# Mutating a minibinder against ribosomal protein uL5

The target is the archaeal large ribosomal subunit protein uL5.

Target sequence: MRKVVLGKVVVNMAVGESGERLANAAKVLEQITGQRPSFRRAKKTIKEFGIRRGENIACIVTLRGDRALSFLKKALEAVDYTISRDSIDKYGNFAFGVKEHIHLPGVKYDPEIGIFGFDVIVSLERPGYRIMRRRRKRAKIPEKHRVTKEEAIRFIEKILGARVV

Starting binder sequence: NKYIQFIMYQAIMMQSDDMDDDEKAALIYLYMKRVKEAFKEEGKDVTDEEVYKLWKSFIKERFKDDELIKLLDYAVELHQ

A model of the two together, with the target as the first chain:
């Protein structure tokens, strides 16, 4: 099997602060993905924005399999199924932003929680590659066997049903 | 706005084990486009190269983070 498949979908909320805002972001992220997020800490103090080193400032979810595909289709609907050709790199990775989570189908506004944007980072892969003990798939994959931009565009158009503009 | 997006990017990219360098490069490109949109809303057209140059200058002066500079260069390479 040499067909390109969905590798993983990372959903990222870079809130930039701790506290109730971040806790609400994590609630939204779990609601929209069906998976409990992980928090990420600031590595440096940024006085201008009140950020301390070690402070949780973002939350993230990594999705795989059917959950990743289901979420990705909903997120694409929120951006009118449109992906910029230039956003697709030479190895078929791409990312896009959803400005407001309430644009996802089936998601309702909750004034107690508020509104959050998020980033969606998509990687594609080729199944059946024998370098299975490596943790970093792309760093260990020979260039000739990596996903190409042309294959990614076909996947986006045929499998995801999105326009590449 | 460009300041905030850069700071959030750094905080996330330096902490995340969930993304490899290819995925991080894709997110870098997304943020670069957001910076360009912010400039355009202010009436300024900037190029991709100008945004990356601004970011690298800031990173060198403020954070001295050679790994992040390498990731920026990688993002340029992947999106040529």

All structures and outcomes here are predicted by a model, and none is measured in an experiment.

## 1. Phe6Arg, Met14Gly, Arg62Tyr

Problem: What do Phe6Arg and Met14Gly in the binder's first helix, with Arg62Tyr in its third, do to the starting design?

Solution: They are predicted to boost binding, and this mutant becomes the incumbent, the best design so far. Tyr62 trades a salt bridge with target Glu48 for packing on target Ile46, a hydrophobic partner suited to its ring. Arg6 and Gly14 brush the target where their predecessors had no steady contact. No single mutation can take the credit.

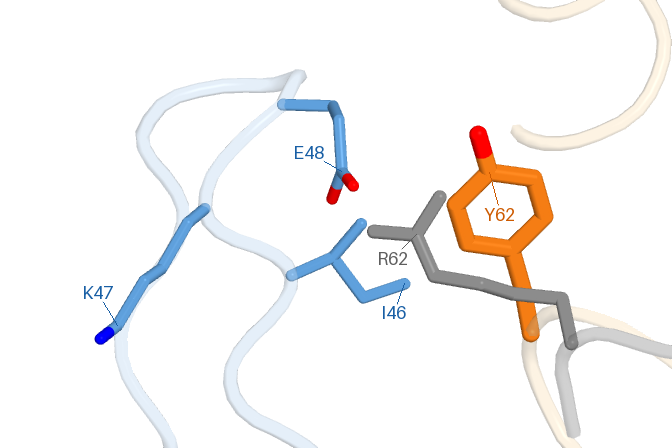
Arg62Tyr beside target Ile46, Lys47 and Glu48, with the old side chain gray, the new one orange and target residues blue. Each close-up shows one of several predicted models, with close polar atoms joined by dashes; only those that persist from model to model count as bonds in the text.

## 2. Lys2Arg, Tyr9His, Lys33Arg

Problem: How does the incumbent respond to Lys2Arg, Tyr9His and Lys33Arg?

Solution: Predicted binding is about the same, so the incumbent stays. Arg2 adds a hydrogen bond to the target's Glu48 backbone. His9 keeps Tyr9's packing on target Ile46 and Phe49 but loses Ile51 and Ile57. Arg33 swaps a salt bridge with target Asp86 for a hydrogen bond to Ser84. Gains and losses may cancel.

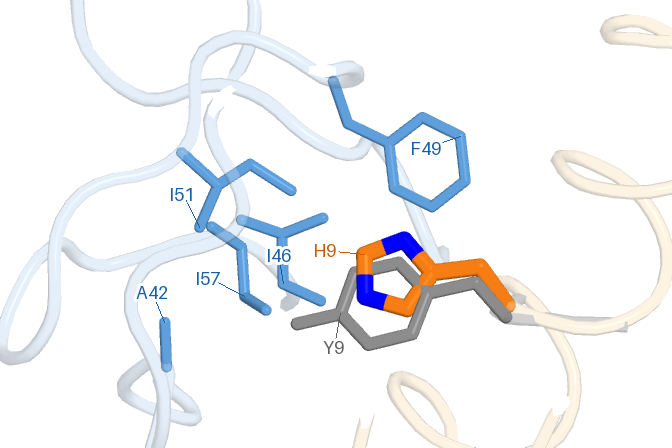
Tyr9His with target Ile46, Phe49, Ile51 and Ile57.

## 3. Tyr9Val, Lys33His, Tyr62Pro

Problem: What follows from Tyr9Val, Lys33His and Tyr62Pro?

Solution: The mutant ranks lower. Of Tyr9's hydrophobic partners on the target, the short Val9 reaches only Phe49. His33 loses the salt bridge to target Asp86, and Pro62 leaves target Ile46. Proline may also disturb the third helix.

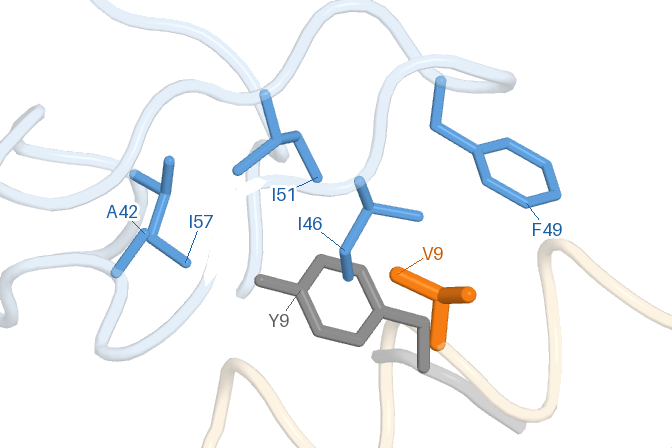
Tyr9Val with target Ile46, Phe49, Ile51 and Ile57.

## 4. Lys2Arg, Leu71Ile

Problem: Where does Lys2Arg with Leu71Ile rank?

Solution: It ranks about level and is not kept. Arg2 again bonds to the target's Glu48 backbone and packs on Glu48 and Phe49, while position 71, in the fourth helix, has no steady contact either way. Losses at binder Gln10, Ser16 and Met19 may offset the gain.

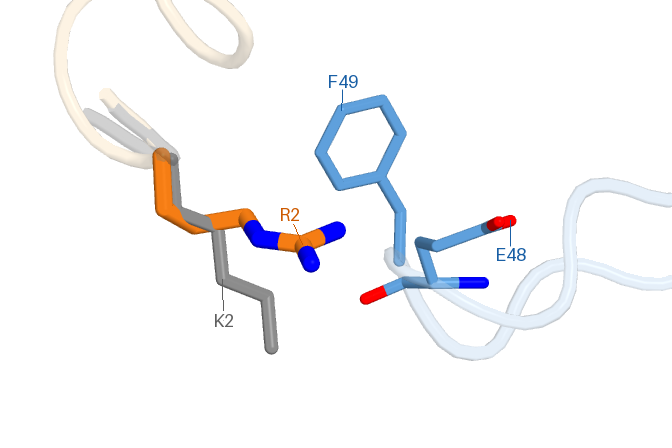
Lys2Arg with target Glu48 and Phe49.

## 5. Gln5Arg, Asp20Asn

Problem: What is the effect of Gln5Arg and the loop mutation Asp20Asn?

Solution: The predicted effect is neutral, leaving the incumbent in place. Position 5 moves from packing on target Phe49 to a salt bridge with Glu48, while the uncharged Asn20 forfeits one with target Arg133.

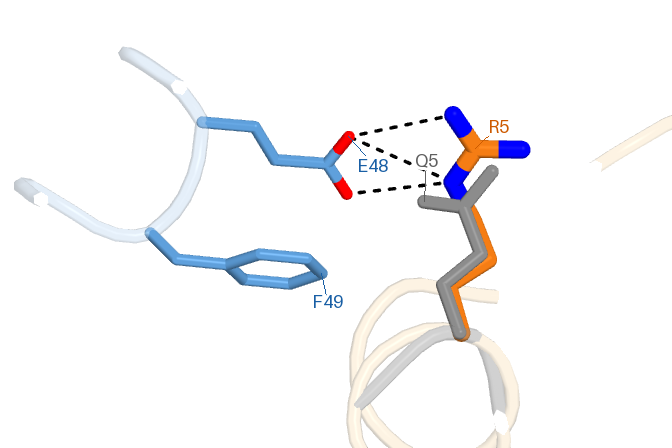
Gln5Arg with target Glu48 and Phe49.

## 6. Gln15Asn, Glu23Asp

Problem: What happens when Gln15Asn and Glu23Asp shorten two side chains?

Solution: The mutant scores alongside the incumbent, which stands. Asn15 retains a backbone hydrogen bond to target Arg40 and adds one to Arg41. Asp23, in the second helix, loses Glu23's packing but keeps its salt bridge to target Lys8 and hydrogen bond to Ser123, which may suffice.

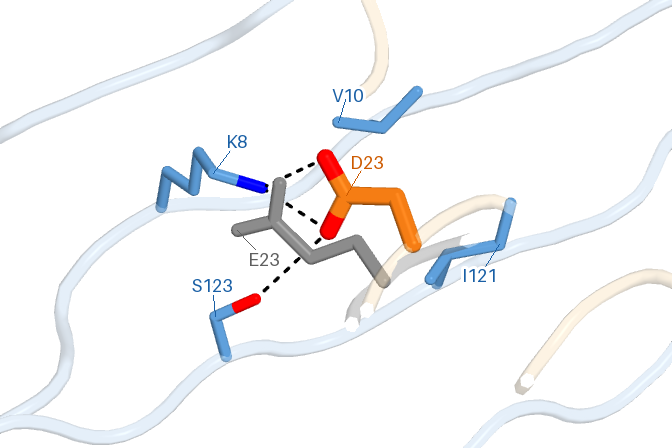
Glu23Asp with target Lys8, Ile121 and Ser123.

## 7. Met13Glu, Gly14Ser, Asp18Glu

Problem: How do Met13Glu, Gly14Ser and Asp18Glu fare together?

Solution: Predicted binding hardly moves, and they are dropped. Glu13 gives up Met13's packing on target Ala14 and Gly16, keeps Ile57 and forms a salt bridge with Arg40. Ser14 hydrogen-bonds to target Asn12, and Glu18 to target Ser38 and Thr62. These polar contacts may only repay the cost of shedding water.

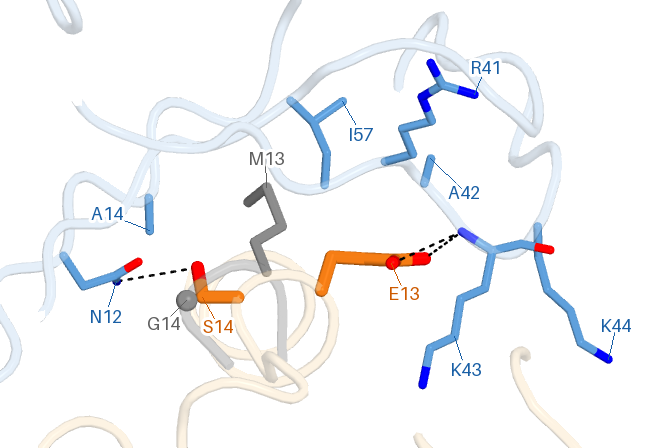
Met13Glu and Gly14Ser with target Asn12, Ala14, Lys43 and Ile57.

## 8. Asp20Leu, Glu23Gln

Problem: What comes of removing two negative charges through Asp20Leu and Glu23Gln?

Solution: The ranking is essentially unchanged, and the incumbent remains. Salt bridges to target Arg133 and Lys8 disappear, but Gln23 bonds to the target backbone at Lys8 and Ile121 and still packs on Ile121 and Ser123. Neither charge appears essential.

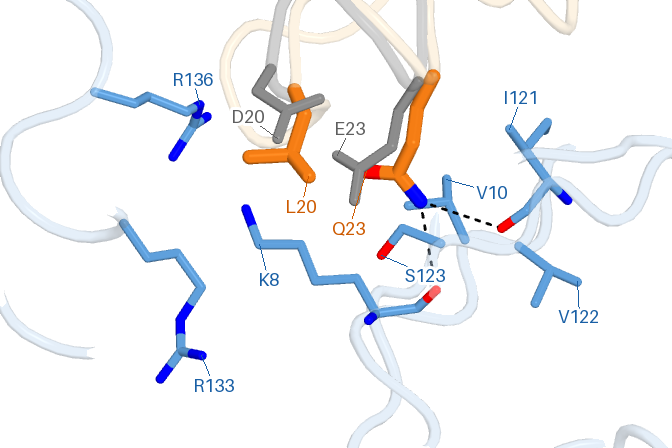
Glu23Gln and Asp20Leu with target Lys8, Ile121, Ser123 and Arg133.

## 9. Met13Leu, Ala26Lys

Problem: How do Met13Leu and Ala26Lys affect the design?

Solution: They are predicted to diminish binding. The branched Leu13 holds only target Ile57, losing Ala14 and Gly16. Lys26 bonds to the target's Ser87 backbone and presses on Asn93, Phe94, Ala95 and Ile121, which alanine only grazed. It may crowd this largely nonpolar patch, since binder Leu30 loses target Ala95.

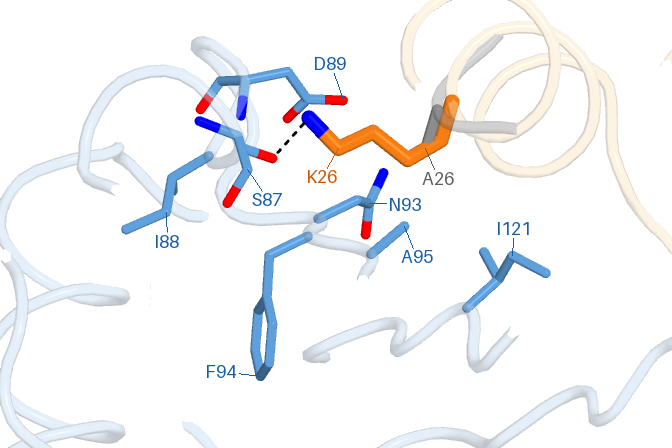
Ala26Lys with target Ser87, Asn93, Phe94, Ala95 and Ile121.

## 10. Asp18Glu, Phe63Tyr, Tyr74Arg

Problem: What results from Asp18Glu, Phe63Tyr and Tyr74Arg?

Solution: The mutant roughly ties and is set aside. Glu18 adds a hydrogen bond to target Thr62. Tyr63 still packs on target Lys44 and Ile46 but loses the backbone bond to Lys44. Arg74 replaces a lightly touching tyrosine and brings a like charge near target Arg146.

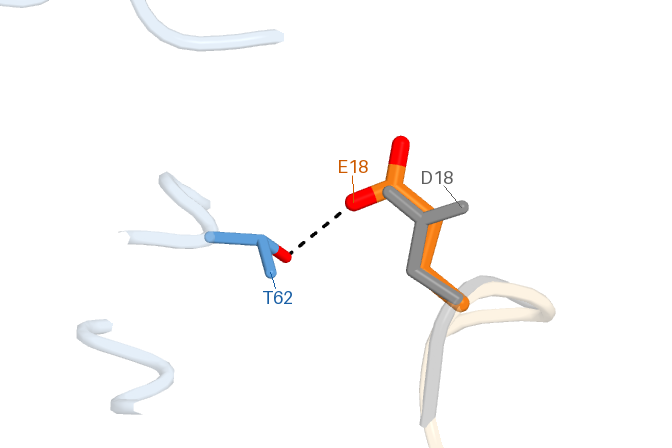
Asp18Glu with target Thr62.

## 11. Gln15Ile, Ser16Lys

Problem: How does the loop after the first helix take Gln15Ile and Ser16Lys?

Solution: Predicted binding is weaker. The backbone bond to target Arg40 and packing on Ile60 both survive, and Lys16 adds a hydrogen bond to target Ser38. Binder Met19 loses target Ile121, but that also happens in neutral mutants, so the contacts leave the decline unexplained.

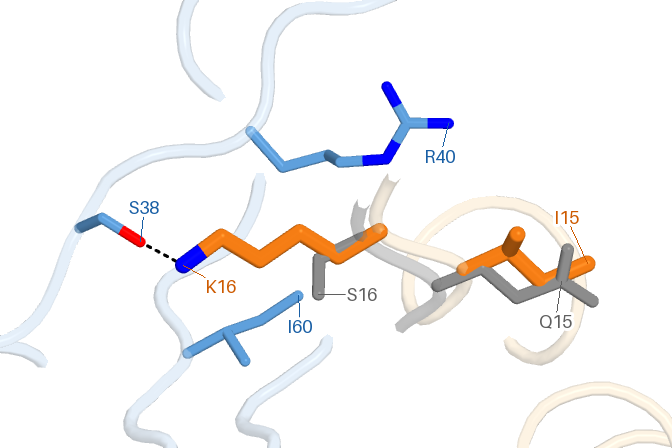
Ser16Lys and Gln15Ile with target Ser38, Arg40 and Ile60.

## 12. Gln10Ile, Ala26Gly, Lys64Tyr

Problem: Where do Gln10Ile, Ala26Gly and Lys64Tyr leave the design?

Solution: The mutant scores far below the incumbent. Ile10 packs on target Ala14 and Gly16 but cannot make glutamine's hydrogen bond to the Ala14 backbone, and binder Met13 loses both residues. Gly26 retains only a glancing contact with target Ala95 and may loosen the second helix. Position 64 has no steady contact before or after. The blame cannot be divided.

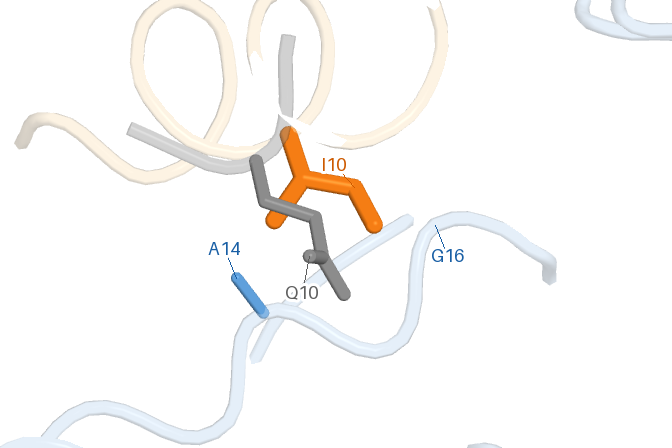
Gln10Ile with target Ala14 and Gly16.

## 13. Arg6Gln, Lys64Gly

Problem: What difference do Arg6Gln and Lys64Gly make?

Solution: Very little is predicted, and the incumbent holds. Gln6, like arginine, skims target Phe49, and Gly64 just reaches target Lys44. Binder Gln10 loses its bond to target Ala14, so that loss alone is unlikely to explain mutant 12.

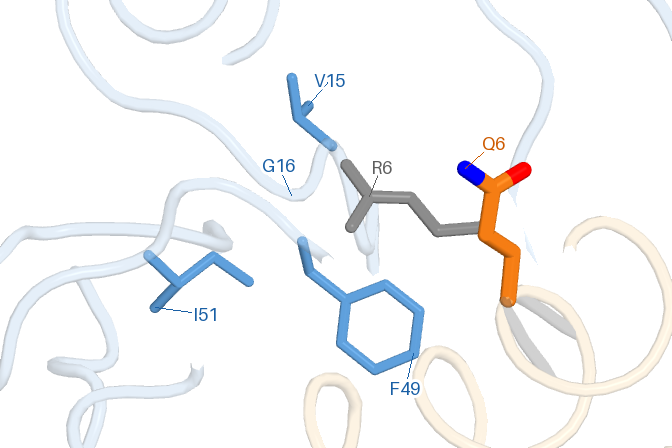
Arg6Gln with target Val15, Gly16 and Phe49.

## 14. Lys2Tyr, Met13Arg, Asp22Tyr

Problem: What is the outcome of Lys2Tyr, Met13Arg and Asp22Tyr?

Solution: The predicted effect is negative. Tyr2 packs on target Phe49, and Arg13 bonds to the target backbone at Ala14 and Val15 but leaves Ile57. Tyr22 packs on target Tyr91 and reduces the Arg146 salt bridge to a hydrogen bond. The lost packing and charge pairing may outweigh the additions.

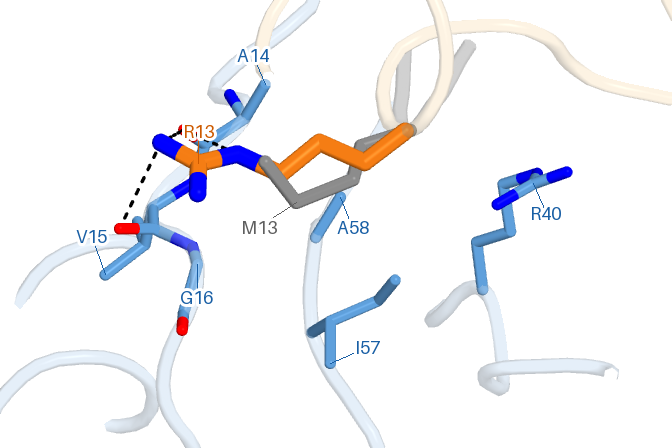
Met13Arg with target Ala14, Val15, Gly16 and Ile57.

## 15. Arg6Leu, Tyr9His, Glu23Gln

Problem: How does Arg6Leu combine with Tyr9His and Glu23Gln?

Solution: This mutant ranks lower. Leu6 has no steady contact, and His9 abandons target Ile46, Phe49, Ile51 and Ile57 for Gly16. Gln23 keeps its packing, with a hydrogen bond replacing the salt bridge to target Lys8. His9 and Gln23 each appear in a neutral mutant, so Leu6 or the combination may be unseating the first helix.

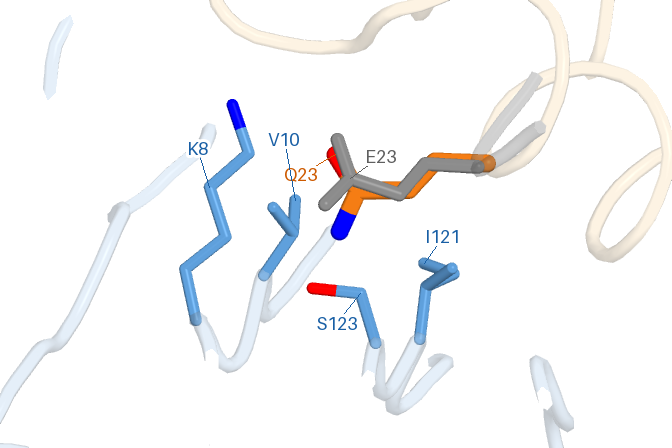
Glu23Gln with target Lys8, Ile121 and Ser123.

## 16. Met13Tyr, Gly14Leu, Ser16Ile

Problem: What do the larger side chains of Met13Tyr, Gly14Leu and Ser16Ile do?

Solution: They are predicted to diminish binding. Tyr13 leaves target Ala14, Gly16 and Ile57 for Lys43. Leu14 makes only faint contacts despite its size, and Ile16 packs on target Ile60 as serine did. The added bulk may keep the helix from sitting closely.

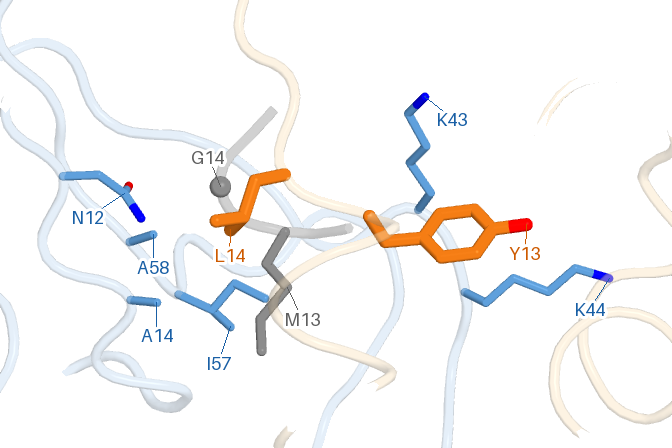
Met13Tyr and Gly14Leu with target Asn12, Ala14, Lys43 and Ile57, the old binder laid onto the new pose.

## 17. Leu27Val, Lys33Ile, Arg34Lys

Problem: How does the second helix respond to Leu27Val, Lys33Ile and Arg34Lys?

Solution: Predicted binding is weaker. The shorter Val27 keeps target Ile121 but loses Asp119. Ile33 packs on target Asp86 and Ser87 without forming a salt bridge, while Lys34 preserves the one to target Asp119. Reduced reach at 27 and lost charge at 33 are plausible causes.

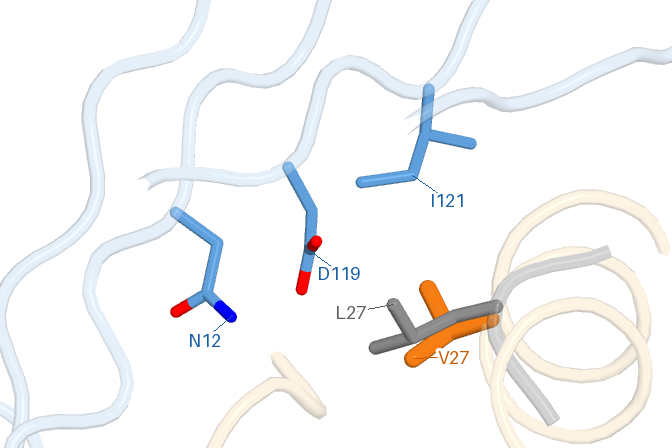
Leu27Val with target Asp119 and Ile121.

## 18. Asp20Asn, Tyr74Arg

Problem: What happens when Asp20Asn is paired with Tyr74Arg?

Solution: The mutant scores above the incumbent and replaces it. Asn20 loses the salt bridge to target Arg133, Arg74 sits near the like-charged target Arg146, and binder Arg6 now packs on target Phe49. These contacts do not explain the gain, and each mutation has already appeared in a neutral mutant (5 and 10).

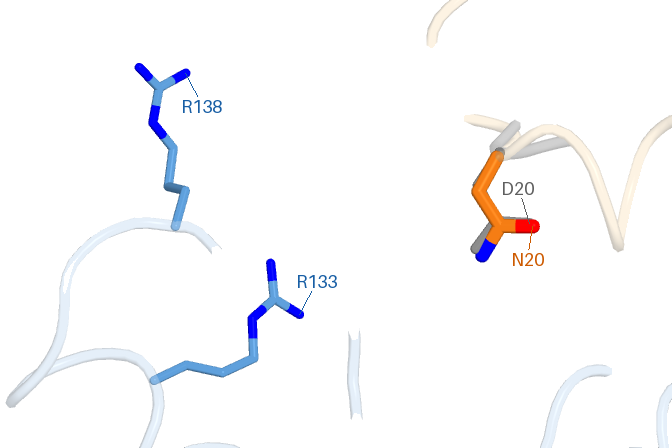
Asp20Asn with target Arg133 and Arg138.

## The resulting design

Mutant 18 is the overall best, carrying Phe6Arg, Met14Gly, Asp20Asn, Arg62Tyr and Tyr74Arg. It ranks far higher than the starting design, with a confidently predicted interface.

Final binder sequence: NKYIQRIMYQAIMGQSDDMNDDEKAALIYLYMKRVKEAFKEEGKDVTDEEVYKLWKSFIKEYFKDDELIKLLDRAVELHQ

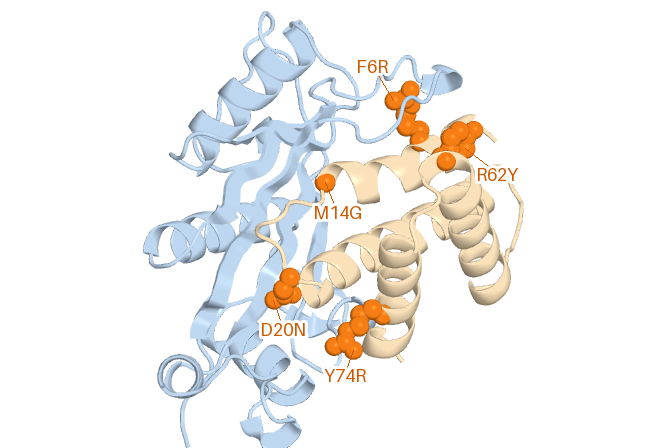
The whole final complex, with the target pale blue, the binder pale orange and side chains that differ from the start as orange spheres.

## What the predictions favor

Because mutations come in groups, these preferences are inferences. The predictions favor aromatic residues at binder positions 9, 62 and 63, covering the target's hydrophobic Ile46, Phe49 and Ile51. They favor Met13 against target Ala14, Gly16 and Ile57, though glutamate is tolerated, and small residues at binder positions 14 and 26.

Binder Met19, Leu27 and Leu30 supply hydrophobic packing across target Val10, Ile121, Ala95 and Phe96. Binder position 23 suits an acid or amide that can hydrogen-bond near target Lys8 and Ser123. An acid at binder position 22 complements target Arg146, and basic residues at 33 and 34 face target Asp86 and Asp119.

The changes to avoid are those seen in lower-ranking mutants: bulk at binder position 14, lysine or glycine at 26, leucine, arginine or tyrosine at 13, valine at 9 or 27, proline at 62, and loss of the charge at 22 or 33. Extra polar contacts alone do not reliably strengthen predicted binding.